Student: The target is a polyketide cyclase/dehydrase from Dermatophilaceae.

Target sequence: MAEFSVARSVHIEAPPSRVHDLIDDLRHWEHWSPWNDLDPDMRHHYTGPERGVGARHTWTGNKTAGEGSMEITASSRSEVDLQLVFVRPFPARQRARFDIVPAGGGTDVTWTMTGRQNLVGKLFFVVMRMDKRLGGDFEKGLARLKTLAQS

Starting binder: DDDDEEEEKVIAALKKLIAILREYMEKNGEAGVFPAIYLYFDFASDPDIDDKEMLKALKLMIEFLKKNQ

Structure prediction before any mutation:
């Protein structure tokens, strides 16, 4: 059984702690997440701690944005891990990780999403160019994160 | 035989799903990318799914997309 991986990176001219805070506080995602564009009337619910492990965001959106949640499962100065649970339109579970590395007076951030992949899923991934599509969303979000962090 | 028949049905359903999804995304542009991601996650989440279960999942996805176009 194969495992897929989609990762994109950006260099941000801001301290790692600033970048970490914008990822580790799920309310800030409303200002940089690429998926905000899917439903301007999306409903957001935040539970648990304001930031760090256990912080949880539940969204309820239109047909395109769907419904699901994400929860921070690990948080350190160099890493934020999340579990994503999609409910609507179809159930799915995925993991996301941000790697936050000091670099030349700023920060290198890598956004990685991984999951397991059966043979049909692999064919779908290739035919639908999912690395480009999902990676494109990551690039959009990271560009927004960069702008926000440097402001 | 039965194994070949089930595999053929899965392949046919996958082709149909891909065509319908491309049409959906053509109508919805960038906003339509997220359903493709959801469908991918559903396919990829069960490494042990057999052909009968896969066929059922593909048919449900096709029906969902037809209803929401």

Tutor: Every structure and outcome here comes from prediction, with nothing measured in an assay.

Student: Say we swap the binder's Met25 to Ile and Ala36 to Met. Met25 packs on the target's Met128 and Arg133, while Ala36 grazes its Phe124 and Met130. Gain, loss, or no real change in predicted binding?

Tutor: A predicted loss, with no reliable pose. Branched Ile may lack methionine's reach, or Met36 may crowd the interface. The starting binder remains the parent, our best so far.

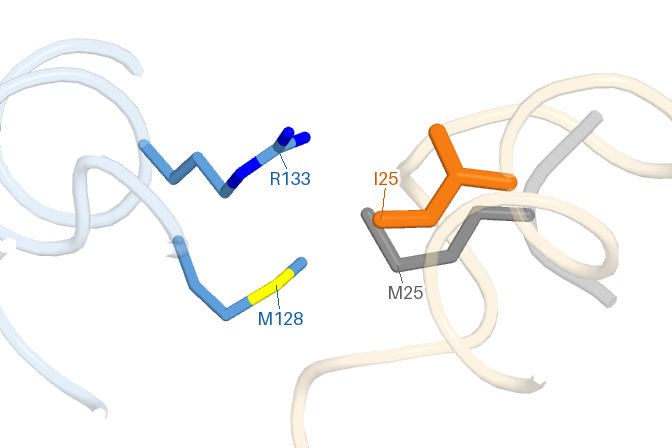
Met25 to Ile near the target's Met128 and Arg133, with the old side chain gray, the new one orange and target residues blue. The close-ups each come from a single predicted structure, whose polar contacts are dashed; the discussion ignores those that don't recur across predictions.

Student: Would Ala31 to Ile with Pro47 to Gln make a stronger or weaker candidate? Ala31 brushes the target's Leu38 and Thr64, and Pro47 rests on its Met1.

Tutor: Weaker, it seems, and its placement is uncertain. Ile may be too bulky there, or the binder's loop may miss proline's stiffness.

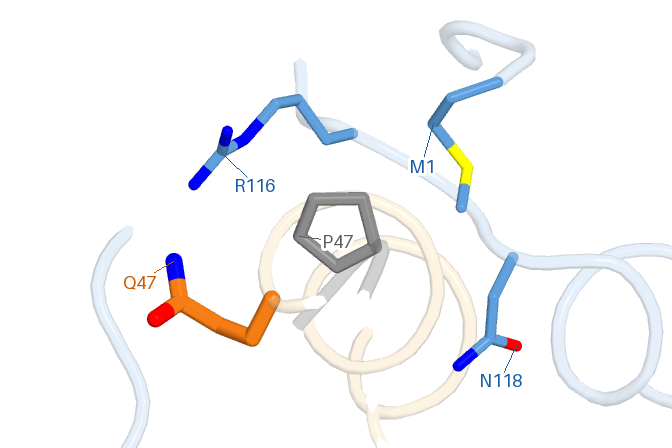
Pro47 to Gln, overlaid on the parent's pose, with the target's Met1, Arg116 and Asn118.

Student: Ala36 only skims the target, as does Ile49 at the target's Asn118. Do Ala36 to Gly and Ile49 to Phe bind it more firmly?

Tutor: No, far less firmly in prediction, without a settled pose. Such light contacts explain little, though glycine could loosen the binder's second helix.

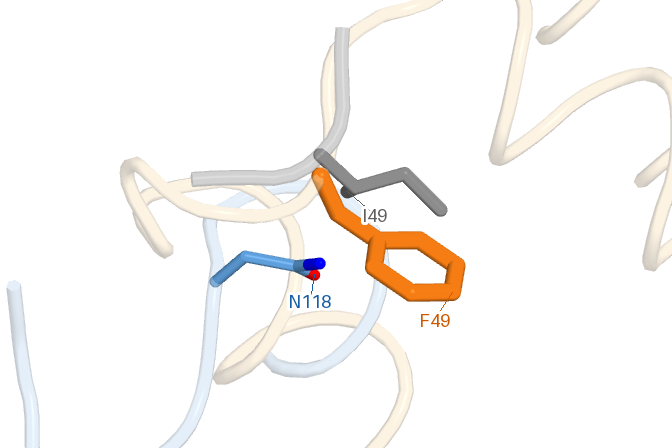
Ile49 to Phe, overlaid on the parent's pose, beside the target's Asn118.

Student: Take Ile37 to Pro and Lys67 to Ile. Ile37 packs on the target's Met130 and Leu134; Lys67 has no steady partner. Gain or loss?

Tutor: A computed loss, with no dependable pose. Proline lacks the backbone NH a helix needs, so it probably distorts the second helix while giving up hydrophobic packing.

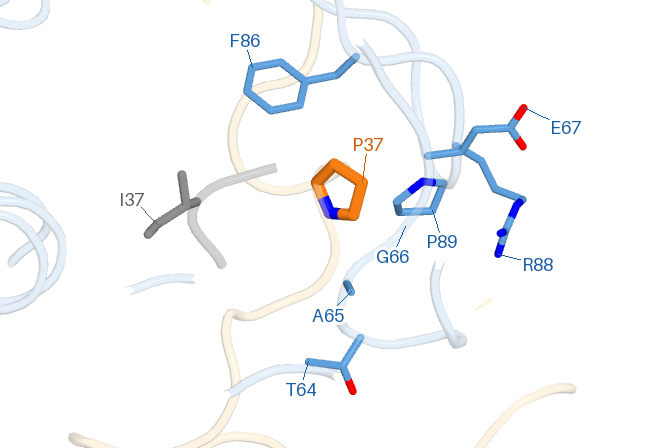
Ile37 to Pro, overlaid on the parent's pose, with target residues including Ala65, Phe86 and Pro89.

Student: Is Leu17 to Phe with Asn68 to Asp stronger or weaker? Leu17 hardly reaches the target's Phe124, and Asn68 packs on and hydrogen-bonds to its Lys63.

Tutor: Weaker, by prediction. Asp could in principle pair with lysine, but no trustworthy pose emerges. Perhaps the ring at 17 disturbs the binder's own packing.

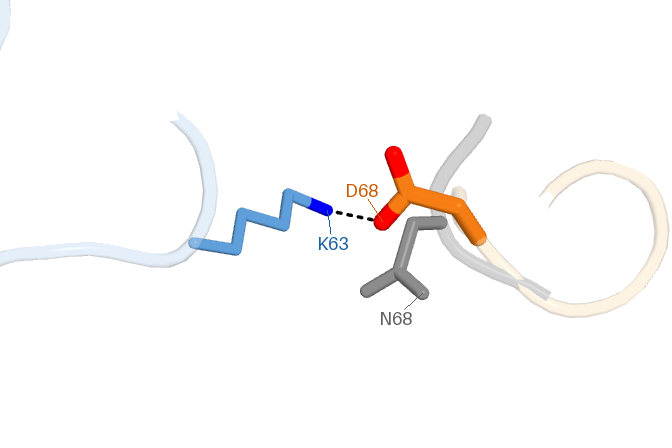
Asn68 to Asp beside the target's Lys63.

Student: What about Leu17 to Tyr with Arg22 to Trp? Leu17 grazes the target's Phe124, while Arg22 hydrogen-bonds to its Val127 backbone and packs on its Met128. A firmer hold?

Tutor: No, a looser one is expected, and the pose is unresolved. Trp may not reproduce arginine's hydrogen bond, and a ring at 17 is again suspect.

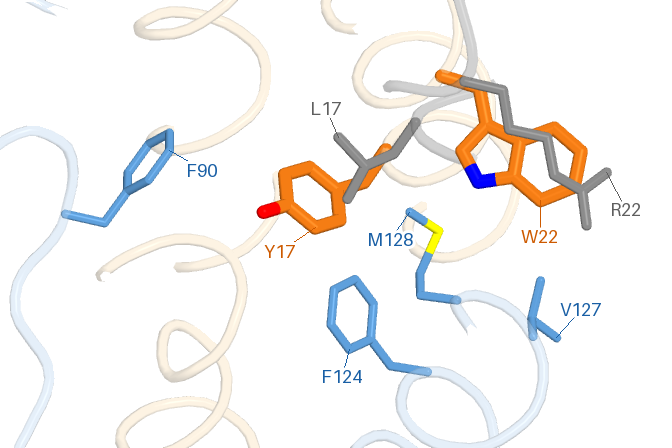
Arg22 to Trp and Leu17 to Tyr, with the target's Phe90, Phe124, Val127 and Met128.

Student: Suppose we swap Met25 to Lys and Asp42 to Trp. Met25 lies against the target's Met128 and Arg133, Asp42 against its Phe90. Gain or loss?

Tutor: A modelled loss, with no clear docking. Lys would put a positive charge near the target's Arg133, and Trp may be too large.

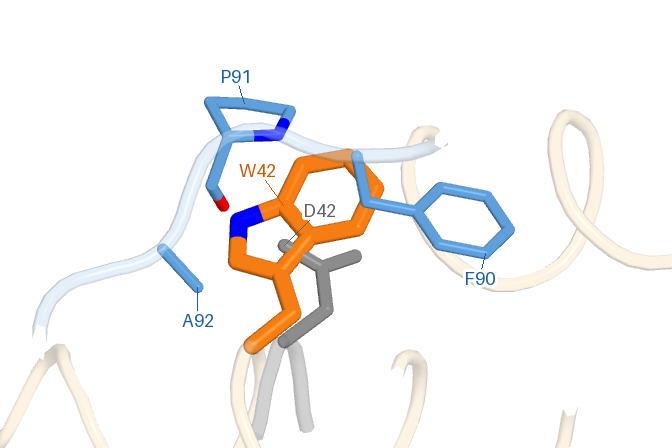
Asp42 to Trp near the target's Phe90, Pro91 and Ala92.

Student: Phe41 sits among the target's Phe86, Gln94, Met113 and Leu134, and Met61 touches its Phe90. Are we stronger or weaker with Phe41 to Tyr and Met61 to Ile?

Tutor: Much weaker, it appears, with no credible pose. Burying a hydroxyl in that mostly hydrophobic pocket could be costly, though Ile61 may share the blame.

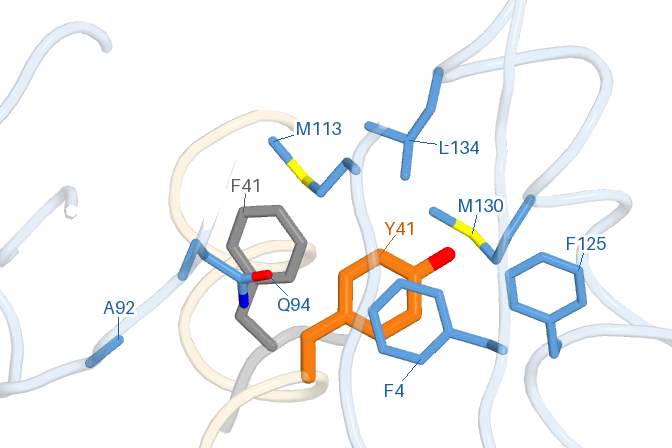
Phe41 to Tyr among target residues including Gln94, Met113 and Leu134.

Student: Do Tyr40 to Phe and Ala44 to Asn hold the target more firmly? Tyr40 packs on the target's Phe4, Phe124, Phe125 and Met130 and hydrogen-bonds to its Gln117, which Ala44 also touches.

Tutor: Yes, more firmly in prediction, so this becomes the parent. Phe40 gives up the hydrogen bond but keeps the packing, and Asn44 contacts the target's Phe4 and Gln117. The binder's Ser45 gains a hydrogen bond to the target's Arg93 backbone, and the binder's Asp48 a salt bridge to its Arg116. The hydrophobic cluster may prefer a plain ring, or Asn may fill the space better.

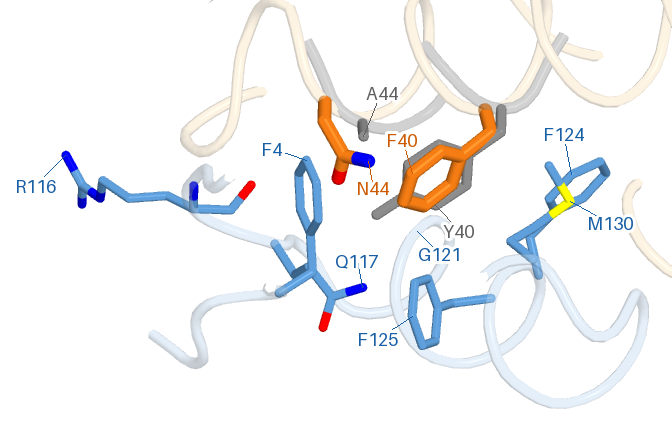
Tyr40 to Phe and Ala44 to Asn, with target residues including Phe4, Gln117 and Phe124.

Student: Say we swap Ile18 to His and Arg22 to Glu. Ile18 packs on the target's Phe124, Val127 and Met128, and Arg22 now just brushes the last two. Gain or loss?

Tutor: A large predicted loss, leaving the pose undetermined. Polar His probably suits that greasy patch poorly, and the charge reversal may add to the cost.

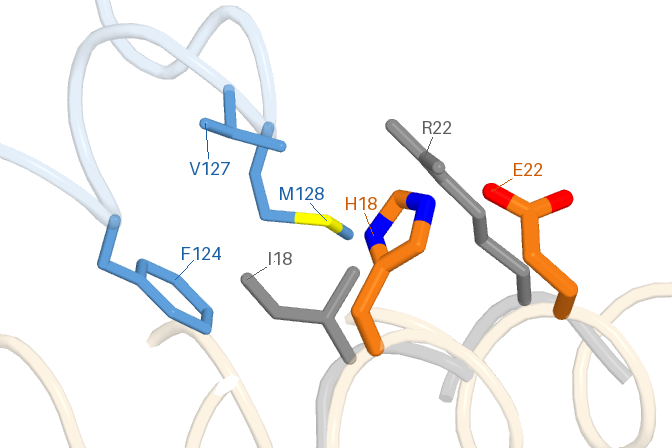
Ile18 to His and Arg22 to Glu, overlaid on the parent's pose, with the target's Phe124, Val127 and Met128.

Student: Would Ile37 to Gln with Asp48 to Thr be stronger or weaker? Ile37 rests on the target's Met130, and Asp48 forms the salt bridge to its Arg116.

Tutor: Far weaker, it seems, with no convincing placement. Gln makes a hydrophobic contact polar and Thr cannot form a salt bridge; either could matter.

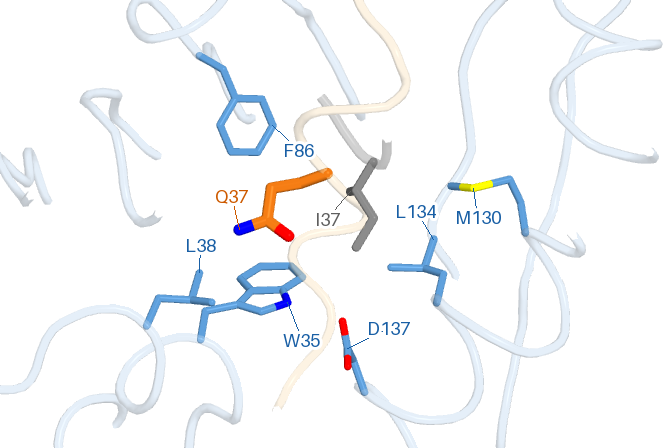
Ile37 to Gln among target residues including Met130, Leu134 and Asp137.

Student: Do Arg22 to Pro and Leu39 to Ala tighten the hold? Arg22 lightly touches the target's Val127 and Met128, and Leu39 packs on its Phe90.

Tutor: No, the computed hold is much looser, and the pose doubtful. Proline likely disrupts the first helix, while Ala offers the target's ring little surface.

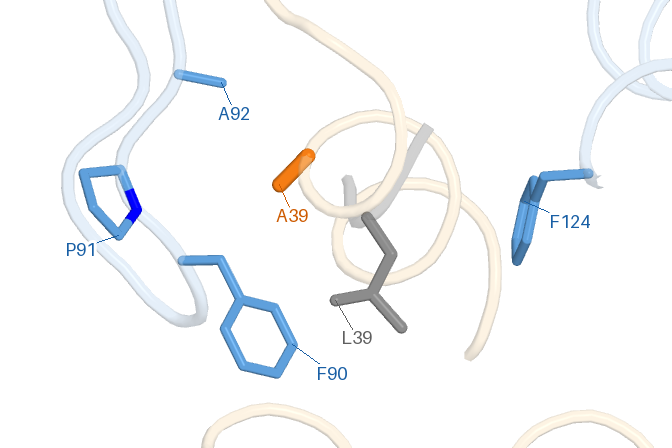
Leu39 to Ala, overlaid on the parent's pose, with the target's Phe90, Pro91, Ala92 and Phe124.

Student: Ala36 now packs on the target's Phe124, and Phe64 on its Pro89 and Phe90. Gain or loss from Ala36 to Lys and Phe64 to Leu?

Tutor: A large modelled loss, without a firm pose. Met, Gly and Lys at 36 all appear in losing pairs, suggesting that small, helix-friendly Ala fits best.

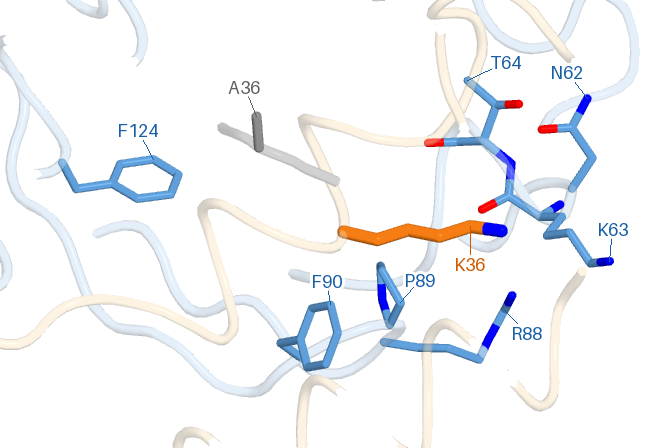
Ala36 to Lys, overlaid on the parent's pose, with target residues including Thr64, Phe90 and Phe124.

Student: Is Tyr38 to Asn with Phe64 to Leu stronger or weaker? Tyr38 hydrogen-bonds to the target's Ala65 backbone and packs on its Phe86 and Pro89. Phe64 touches its Pro89 and Phe90.

Tutor: Stronger, the prediction says, and both swaps enter the parent. Asn38 packs on the target's Phe86 and Phe90 and hydrogen-bonds to the Phe90 backbone, where Leu64 also meets the ring. The binder's Tyr24 and Pro35 gain the target's Thr64, and the binder's Gln69 bonds to its Lys63. The binder's Phe34 leaves that threonine, and its Ser45 bond goes. Smaller side chains may let the target's loops settle closer. Since Leu64 is tolerated here, Lys36 looks the likelier culprit in the previous design.

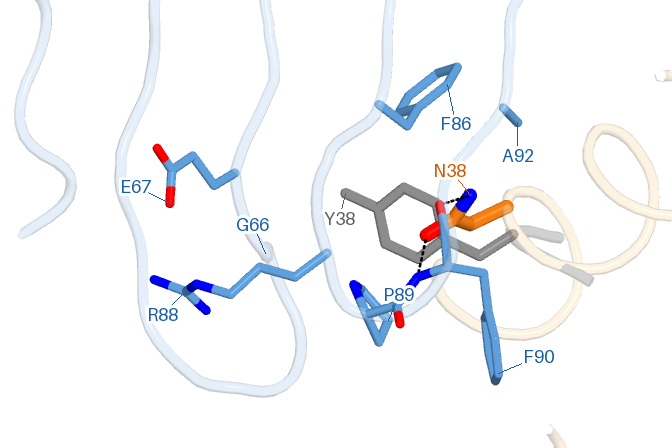
Tyr38 to Asn, with target residues including Phe86, Pro89 and Phe90.

Student: Glu30 barely reaches the target's Lys140, and Gly32 its Thr64. Do Glu30 to Asp and Gly32 to Val bind more firmly?

Tutor: No, less firmly, as modelled. Neither new residue makes steady contact. The binder's Tyr24 and Gln69 lose their hydrogen bonds, and its Asn38 leaves the target's Phe86. Both Asp and Val are modest helix formers, and Val adds bulk, so the second helix may shift.

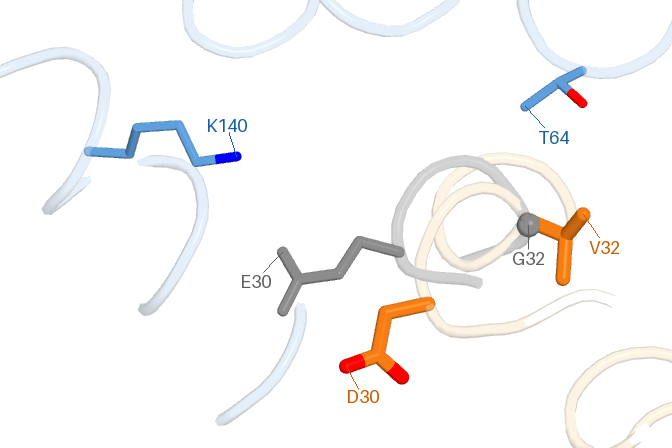
Glu30 to Asp and Gly32 to Val, with the target's Thr64 and Lys140.

Student: Say we swap Asn38 to Tyr and Asp48 to Asn. Asn38 contacts the target's Phe86 and Phe90, and Asp48 now only skirts its Met1 and Arg116. Gain or loss?

Tutor: A predicted loss. Tyr38 regains its earlier contacts in place of the backbone bond to the target's Phe90, and Asn48 has no steady partner. The binder's Phe34, Pro35 and Gln69 lose contacts along the target's Lys63 to Ala65 loop. That suggests Asn suits 38 better, though the lost charge could contribute.

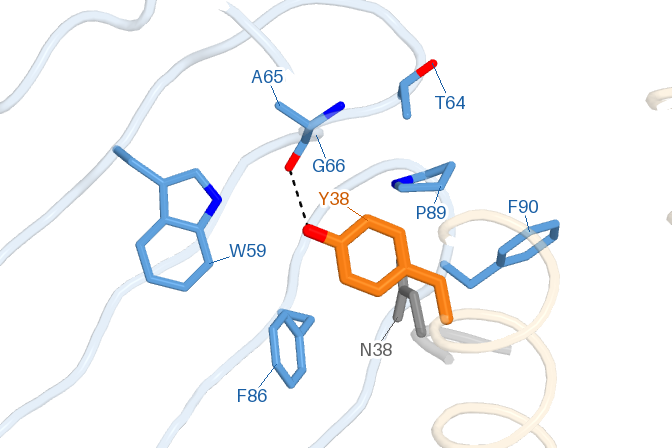
Asn38 to Tyr, with target residues including Ala65, Phe86 and Pro89.

Student: Arg22 again bonds to the target's Val127 backbone and packs on its Met128, while Asn38 holds its Phe86 and Phe90. Stronger or weaker with Arg22 to Ile and Asn38 to Thr?

Tutor: Weaker, it seems. Ile22 keeps only the target's Met128, and Thr38 only its Phe86. The binder's Phe41 gains the target's Phe4, but the binder's Tyr24 loses its bond. The missing hydrogen bonds probably matter, and smallness alone may not suffice at 38.

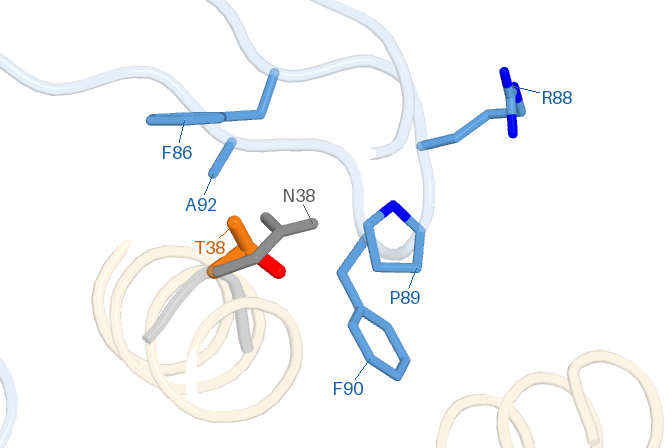
Asn38 to Thr, with target residues including Phe86, Phe90 and Ala92.

Student: Is the hold firmer with Leu21 to Asp and Leu64 to Ala? Leu21 packs on the target's Phe124 and Met128, and Leu64 on its Phe90.

Tutor: No, it is expected to be far looser, with no reliable pose. Asp pushes a charge into a hydrophobic patch, and Ala probably falls short of the target's ring.

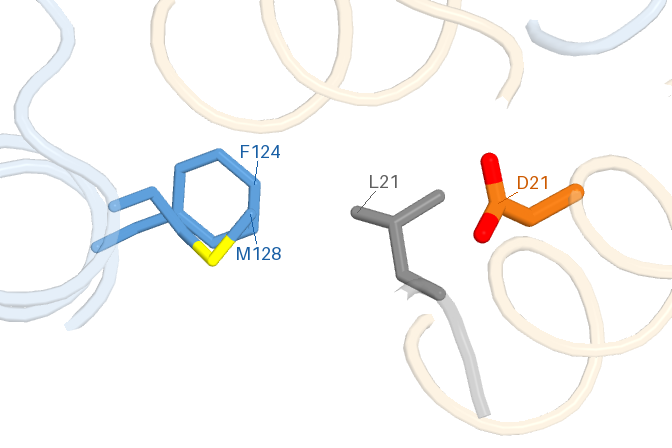
Leu21 to Asp, overlaid on the parent's pose, with the target's Phe124 and Met128.

Student: Suppose we swap Phe43 to Ile and Ser45 to Glu. Phe43 packs on the target's Val120 and Phe124, and its backbone bonds to the target's Asn118. Ser45 skims the target's Pro91, Ala92 and Arg93. Gain or loss?

Tutor: A large predicted gain, making this the parent. Ile43 keeps those contacts, while Glu45 packs on the target's Ala92 and hydrogen-bonds to its Arg93 backbone. The binder's Asn28 bonds to the target's Lys63 and, with the binder's Ala31, packs on its Thr64. The binder's Tyr24, Met25 and Met61 each drop a contact. Glu may anchor the helix end, or the smaller Ile may let it seat better; the credit cannot be divided.

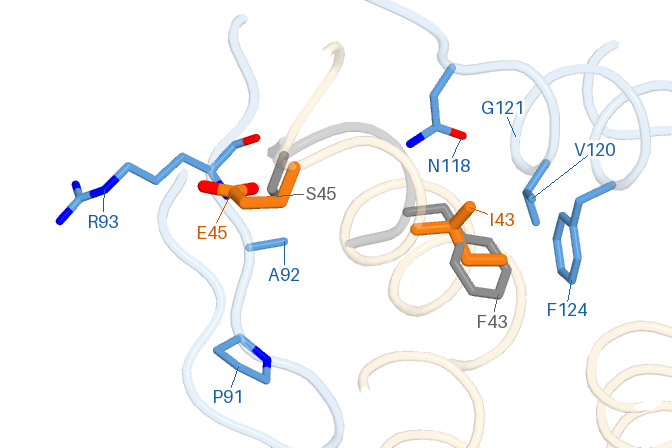
Phe43 to Ile and Ser45 to Glu, with target residues including Ala92, Arg93, Val120 and Phe124.

Student: Which design comes out best overall?

Tutor: That one, predicted to bind far better than the start, with a confidently modelled interface. It carries Tyr38 to Asn, Tyr40 to Phe, Phe43 to Ile, Ala44 to Asn, Ser45 to Glu and Phe64 to Leu.

Final binder: DDDDEEEEKVIAALKKLIAILREYMEKNGEAGVFPAINLFFDINEDPDIDDKEMLKALKLMIELLKKNQ

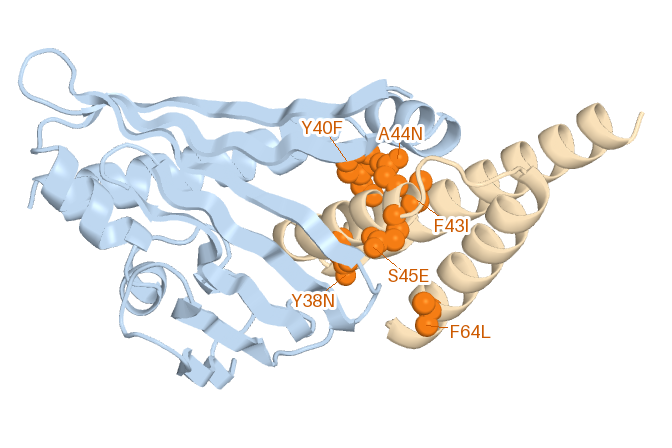
The final complex, with the target pale blue, the binder pale orange and side chains that differ from the start as orange spheres.

Student: What does this target want from a binder?

Tutor: The predictions favor a largely hydrophobic second helix at the center. The binder's Phe40 sits among the target's Phe4, Phe124, Phe125 and Met130, and the binder's Phe41 against its Phe86, Met113 and Leu134. The binder's Phe34, Ile37 and Ile43 extend that surface. From the first helix, Leu14, Ile18 and Leu21 cover the target's helix between Val120 and Met128, while the binder's Leu39, Leu64 and Leu65 surround the target's Phe90.

Around that core, they favor polar side chains that reach the target's backbone: Arg22 to its Val127, Asn38 to its Phe90, Asn44 to its Asn118, Glu45 to its Arg93 and Asn68 to its Lys63.

They disfavor polar or charged residues at binder positions 18, 21 and 37, hydroxyls on the rings at 40 and 41, rings at 17, prolines within helices, replacing Ala36, and trimming 39 or 64 to Ala. Every swap comes paired with another, so each single-position preference remains an inference.